Q: The target is the putative Se/S carrier protein-like domain-containing protein from Gammaproteobacteria.

Target sequence: MTASAVTAMDYIVTFTSSHFALKAESALKKAGMASRLISAPRAISSQCGFCLLLENCDCQDLANKLELLTVAFSHIYTRQLIDGVKHYAQQD

Starting minibinder sequence: NPPPPEELFALVRFIRALPREAREMLRGFLKNRSKKKKYKKEMKAMSEAVGILGEEYGELLKKSPEAMELFKKLEKEVEEYLKIIDSNN

Modelled complex:
Amino acid sequence: MTASAVTAMDYIVTFTSSHFALKAESALKKAGMASRLISAPRAISSQCGFCLLLENCDCQDLANKLELLTVAFSHIYTRQLIDGVKHYAQQD
Amino acid sequence: NPPPPEELFALVRFIRALPREAREMLRGFLKNRSKKKKYKKEMKAMSEAVGILGEEYGELLKKSPEAMELFKKLEKEVEEYLKIIDSNN
Repeated sequence: MTASAVTAMDYIVTFTSSHFALKAESALKKAGMASRLISAPRAISSQCGFCLLLENCDCQDLANKLELLTVAFSHIYTRQLIDGVKHYAQQD
Repeated sequence: NPPPPEELFALVRFIRALPREAREMLRGFLKNRSKKKKYKKEMKAMSEAVGILGEEYGELLKKSPEAMELFKKLEKEVEEYLKIIDSNN
């Protein structure tokens, strides 16, 4: 078995309301984690049209970290570029 | 440097969505005696979110007169709604 390469990934966090996304961005910043607000990608069904994007994040167990920060999120997706196409995979 | 189009687009859409959320909180406060404390808490959380928006996105807001105008209107609306809530309790 060859050694696996683990690379940083892009994560998208969804929310049910806009103000949750903004408060989550602030909480992540205070914890030293970069993120930014984006429009929800077309491939992701979201009740709120806004998400957080964490680019190139080496985030083990992002869901647990968000829960420890008391962030009210809905779902977490990974975003990968495969054959020139963005793919989104729900992680929870 | 001009902001990336995705970031500016998302910010404007975000600012435009918040007044409706704030109005829904106020309506809930006025229509539901048993949930007034809940809606007051939510409006205070909205006020905090508006403050964060100004702090985190202030430089981007300054680069877009339309975004700044929307933000100032939102800020005023949320302040007025808090005054209504505080005076009705």

A: Every structure and outcome here is a computer prediction, with nothing measured in a lab.

Q: What does L18E, in the binder's first helix, do to the starting design?

A: It ranks worse. A hydrophobic side chain becomes a charged one, but neither version has a reliable placement on the target, so contacts cannot explain the drop.

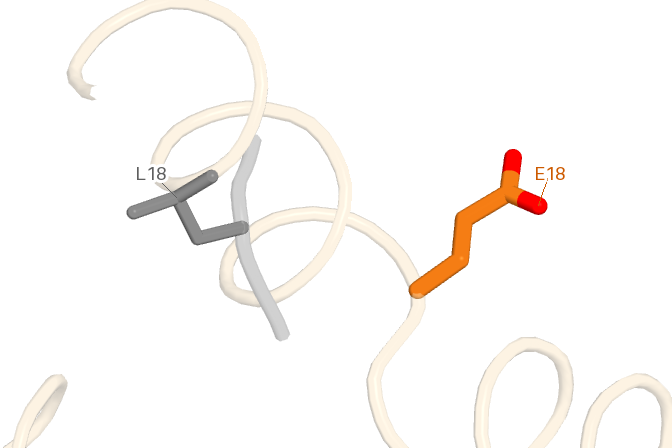
L18E, with the old binder overlaid on the new pose, the old side chain gray and the new one orange; target residues, blue in close-ups, are too distant to appear. These views use one predicted model apiece and draw its polar contacts as dashes; the text goes by what most predictions agree on, which may be fewer bonds.

Q: What about Y57F, in the second helix?

A: That comes out behind the start in the prediction. The ring stays and its hydroxyl goes, but with the docking uncertain, no lost hydrogen bond can be identified.

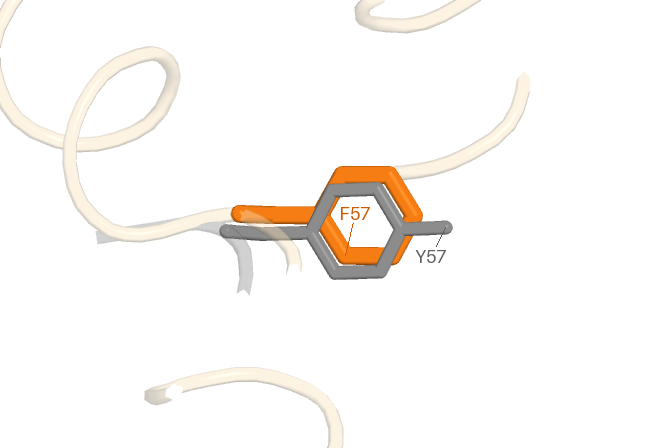
Y57F, with the old binder overlaid on the new pose and no target residue near enough to draw.

Q: And E6S together with E21Y?

A: The pair is expected to hurt. It removes two negative charges from the first helix, and there is no dependable pose to show whether either substitution matters more.

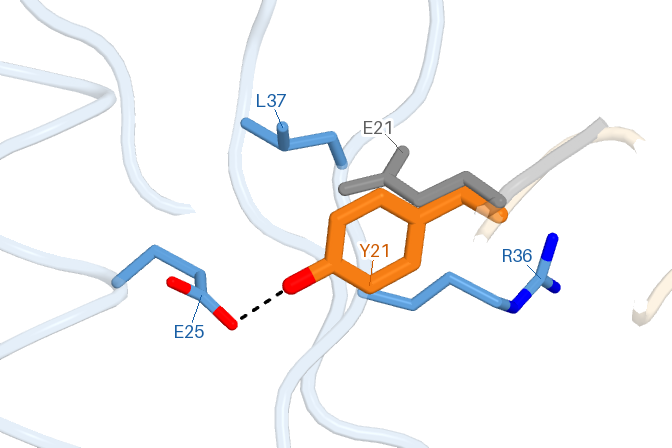
E21Y with target E25, R36 and L37, the old binder overlaid on the new pose.

Q: How does E21D fare?

A: It ranks about level with the start and is not kept. Aspartate holds the same charge on a shorter side chain, and the binder's placement stays unresolved.

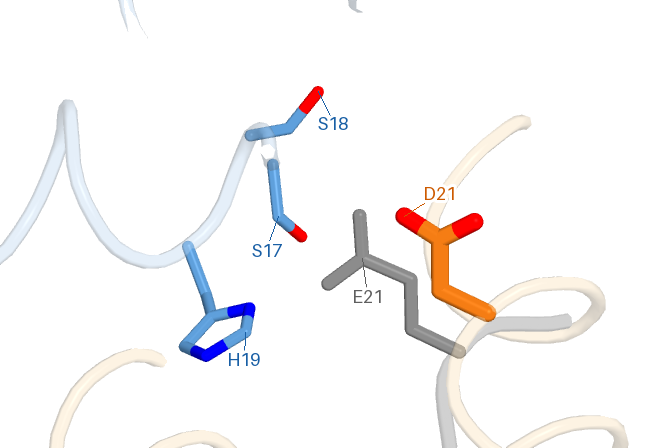
E21D with target S17, S18 and H19.

Q: What happens with A17W?

A: The prediction hardly moves, so alanine stays. A large aromatic ring at this spot on the first helix does not settle the binder onto the target.

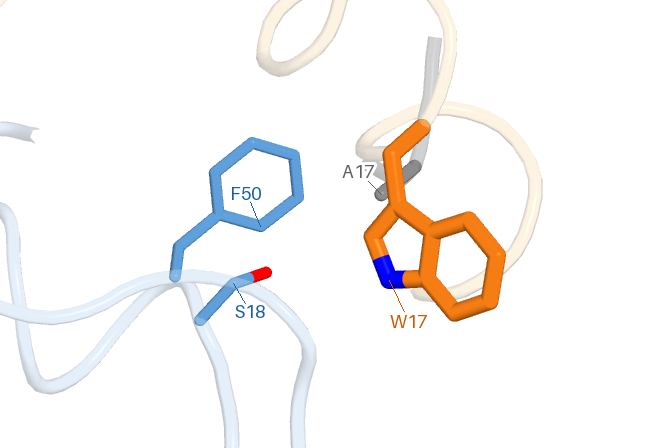
A17W with target S18 and F50.

Q: What does E21T do?

A: It ranks worse, again without a trustworthy pose. Since aspartate is tolerated, the negative charge may matter here, though threonine is also less suited to a helix than glutamate.

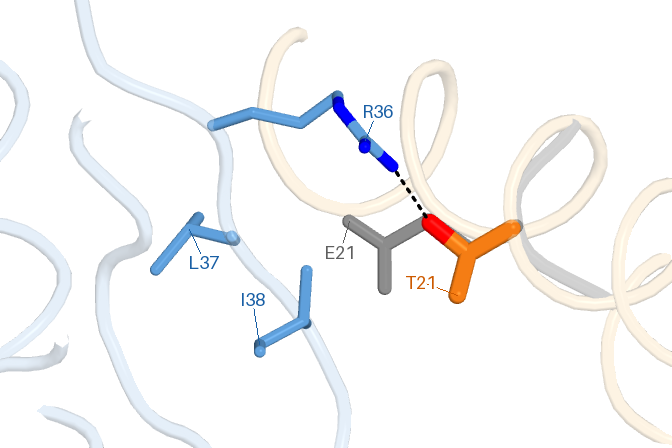
E21T with target R36, L37 and I38, the old binder overlaid on the new pose.

Q: And A17I combined with E21W?

A: This trial falls behind in the prediction. Both substitutions add hydrophobic bulk to the first helix, and the docking remains uncertain. The result fits a preference for an acid at binder position 21, but A17I could contribute.

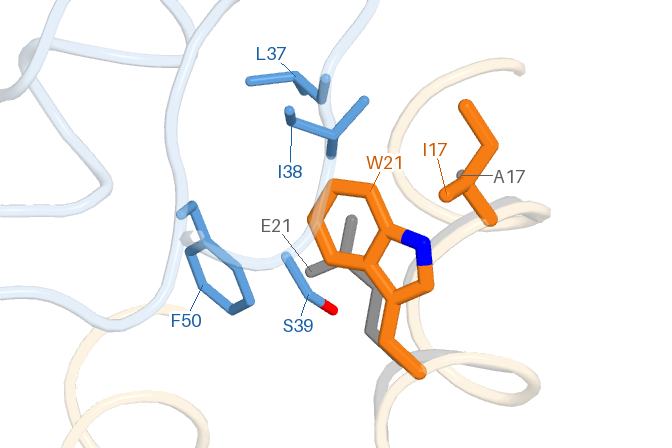
E21W and A17I with target L37, I38, S39 and F50, the old binder overlaid on the new pose.

Q: How about I52V, in the second helix?

A: It is expected to hurt, leaving the start as the best design so far. Valine is just one carbon smaller, and there are no reliable contacts to explain why that matters.

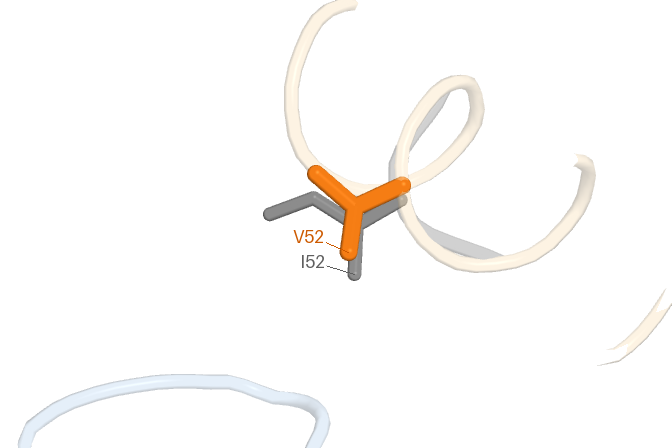
I52V, with the old binder overlaid on the new pose and no target residue near enough to draw.

Q: What does A10F do, in the first helix?

A: It ranks far better and becomes the best design so far. The binder, previously without a clear placement, now docks with F10 against target L37, I38 and F50. The likely reason is that the ring covers a hydrophobic patch that alanine's methyl group can scarcely reach, anchoring the helix.

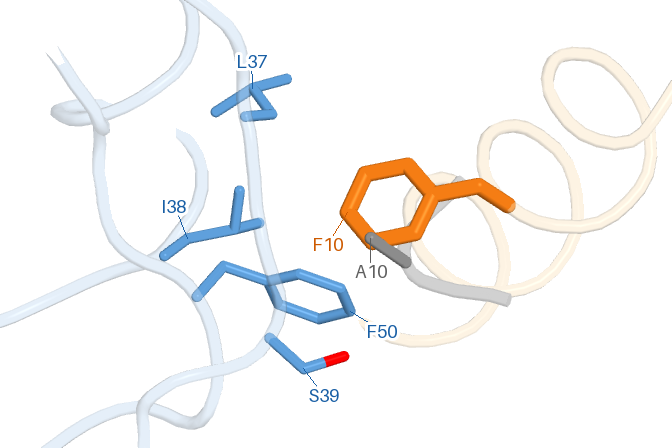
A10F with target L37, I38, S39 and F50.

Q: From that design, what follows from P4S with F10A?

A: The pair comes out far behind in the prediction, so F10 stays. Alanine only grazes target L37 and F50 and loses I38, while binder position 4, in a loop, has no lasting target contact either way. Binder E56 also trades its hydrogen bond to target S26 for a salt bridge with target K29. Given the effect of A10F alone, losing the ring is the probable cause.

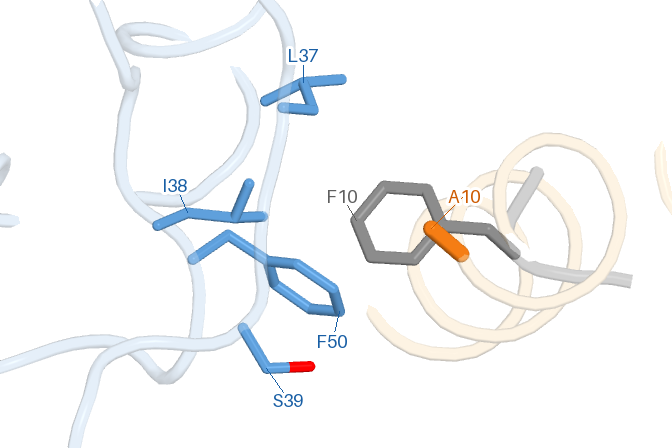
F10A with target L37, I38, S39 and F50.

Q: And R13N, one helical turn from F10?

A: It ranks worse and is dropped. Arginine forms a hydrogen bond to target S39, whereas asparagine merely brushes target F50. Asparagine can form hydrogen bonds too, but seems too short to make this one.

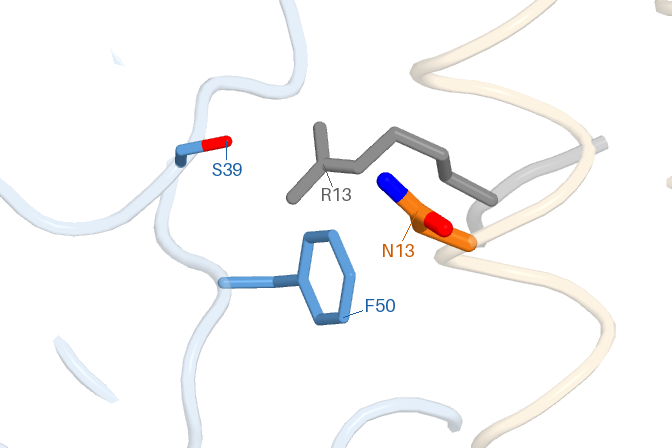
R13N with target S39 and F50.

Q: What about A45S with Y57K, both in the second helix?

A: Together they are expected to help, and they join F10 in the best design so far. Binder A45 only skims target H19 and K23, while serine's hydroxyl hydrogen-bonds to both. Binder Y57 rests on target L22 and hydrogen-bonds to target E25; lysine gives up that packing and forms a salt bridge with E25. Both plausibly suit this polar stretch of the target's helix, but neither is tested alone, so the credit cannot be divided.

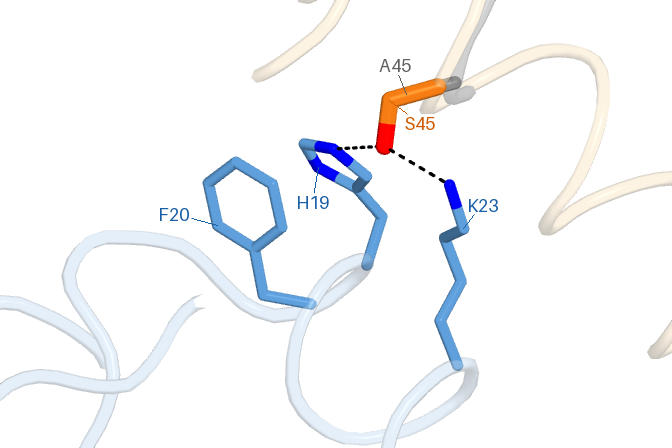
A45S with target H19, F20 and K23.

Q: How does that design respond to K62E and N88L?

A: Its rank is essentially unchanged, and neither is kept. These positions, in the second and third helices, make no consistent target contact before or after. Elsewhere, binder E21 gains a hydrogen bond to target H19 and binder R13 loses its packing against target F50, shifts that may offset each other.

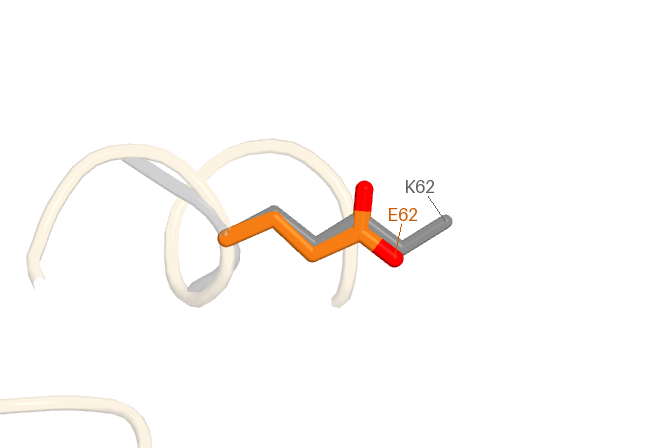
K62E, with no target residue near enough to draw.

Q: What does E42D do, in the second helix?

A: It makes little predicted difference, so E42 stays. Either acid only lightly touches target H19, suggesting a position at the rim of the interface. Binder E56 also ends up near the like-charged target E25, with no evident net cost.

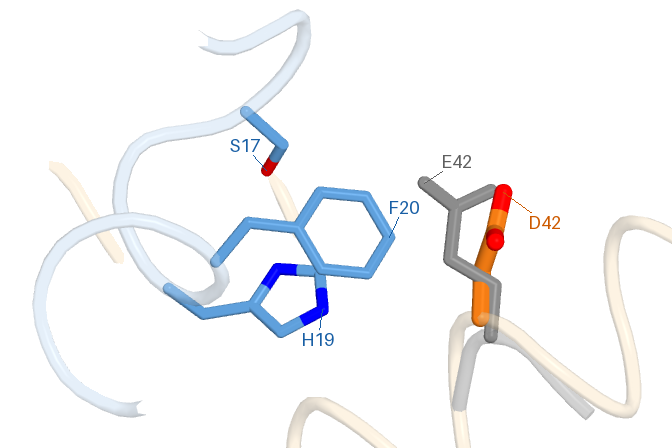
E42D with target S17, H19 and F20.

Q: And R13N paired with E24K?

A: This trial comes out about even and is not carried forward. Binder R13 loses its hydrogen bond to target S39, and its packing on target F50 shrinks to a glancing touch. Binder position 24, in the first helix, has no stable target contact in either form. The contacts do not explain why R13N now seems tolerated; either E24K or the altered second helix might compensate.

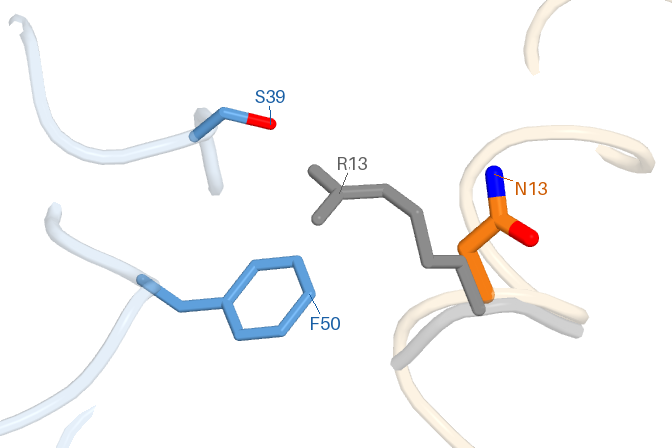
R13N with target S39 and F50.

Q: What happens when E42D comes with P65K?

A: The design ranks far worse and is discarded. Beforehand, binder E42 just brushes target H19, and binder P65, in the third helix, has no persistent target contact; afterward, the binder has no reliable placement. Since E42D alone is neutral, suspicion falls on P65K or the combination. Proline restricts the backbone and might help set the binder's shape, but the contacts cannot confirm that.

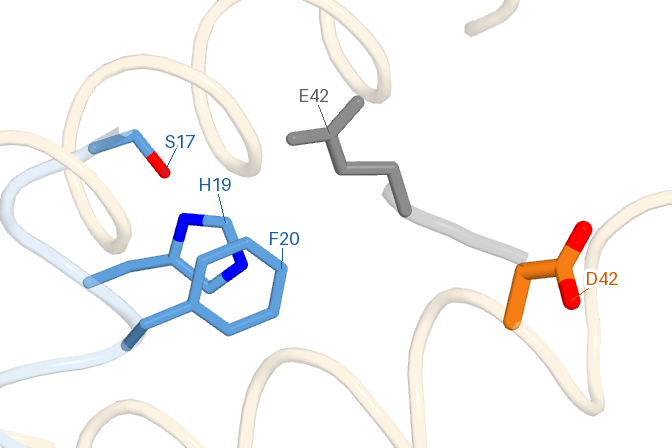
E42D with target S17, H19 and F20, the variant overlaid on the earlier design's pose.

Q: How about E56M, in the second helix?

A: It is expected to hurt badly, so glutamate stays. Binder E56 lies against target S26 and hydrogen-bonds to it, and with methionine the docking becomes uncertain. Methionine has similar reach but is a poor hydrogen-bond partner, which suggests that the polar tip matters here.

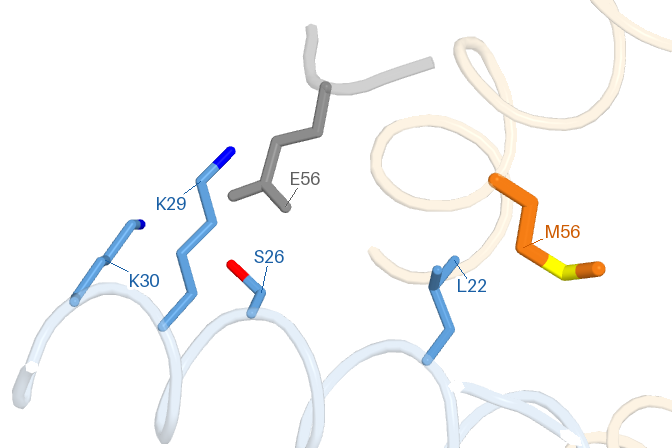
E56M with target L22, S26, K29 and K30, the variant overlaid on the earlier design's pose.

Q: What do F10D and S34E do together?

A: They come out behind in the prediction and are not kept. The ring's packing against target L37, I38 and F50 gives way to a faint contact with L37. Binder position 34, in a loop, holds no steady contact with either side chain. A short, charged residue is probably a poor match for the hydrophobic patch, although this trial does not isolate it.

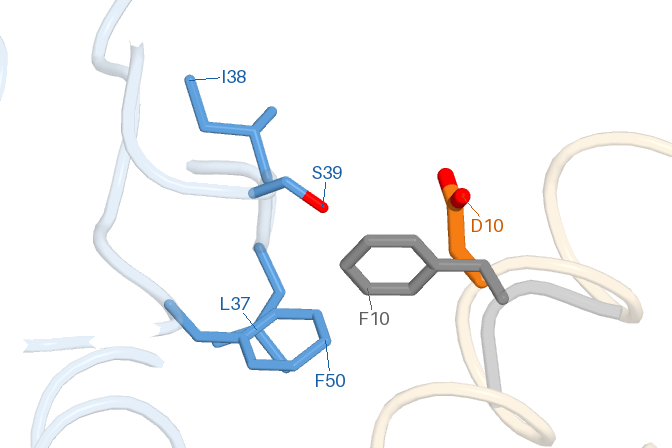
F10D with target L37, I38, S39 and F50.

Q: And F10V with L18H?

A: That pair ranks far worse. Before the change, binder F10 covers target L37, I38 and F50, and binder L18 sits against target S18 and H19; after it, no dependable pose remains. Valine is hydrophobic but may be too small, while histidine makes a second packing position more polar. Either or both could be responsible.

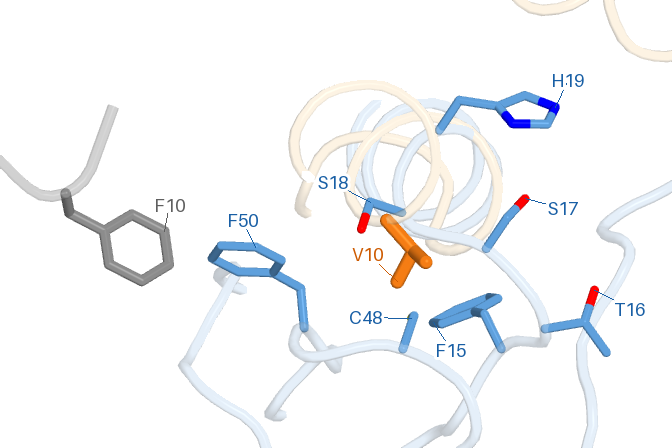
F10V with target F15, T16, S17, S18, H19, C48 and F50, the variant overlaid on the earlier design's pose.

Q: Which design is best overall?

A: The one carrying A10F, A45S and Y57K. It ranks far better than the start and has a confidently predicted interface.

Its sequence is: NPPPPEELFFLVRFIRALPREAREMLRGFLKNRSKKKKYKKEMKSMSEAVGILGEEKGELLKKSPEAMELFKKLEKEVEEYLKIIDSNN

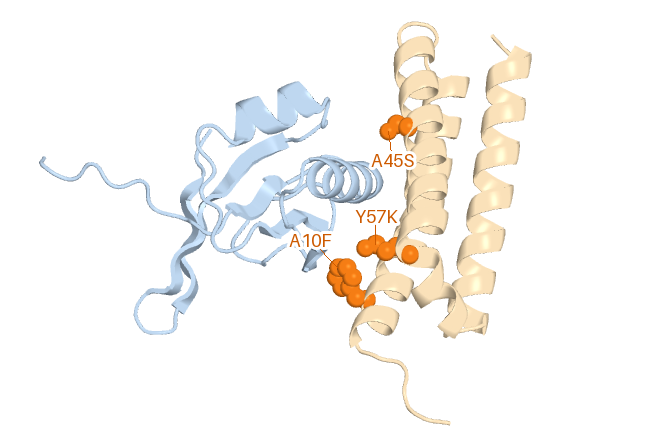
The whole final complex, with the target pale blue, the binder pale orange and the side chains that differ from the start as orange spheres.

Q: So what does this target want from a binder?

A: The predictions favor a hydrophobic anchor supported by polar contacts, spread over two binder helices. The clearest preference is for a large nonpolar side chain, phenylalanine here, at binder position 10, against target L37, I38 and F50. Along the same helix, F14 packs against target S18, L22, L37 and F50, and L18 against target S18 and H19. The long binder R13 reaches target S39, while binder E21 hydrogen-bonds to target S18 and to the backbone of S18 and H19, which may explain why an acid suits that position.

On the second helix, the favored design pairs a small hydroxyl at S45 with target H19 and K23, and a positive K57 with target E25, though these two substitutions are supported only jointly. The acidic binder residues E48 and E56 meet target K23 and S26, respectively. Binder M46, A49, I52 and L53 supply nonpolar packing along target H19, L22, K23 and S26. The roles of binder F14, M46, E48, A49 and L53 rest on modelled contacts alone.

The predictions argue against a small or charged residue at binder position 10, a polar one at 18, removing the acid at 21 or 56, and trimming I52. With less certainty, they also favor keeping the reach of binder R13 and leaving binder P65 in place, even though that proline makes no steady contact with the target.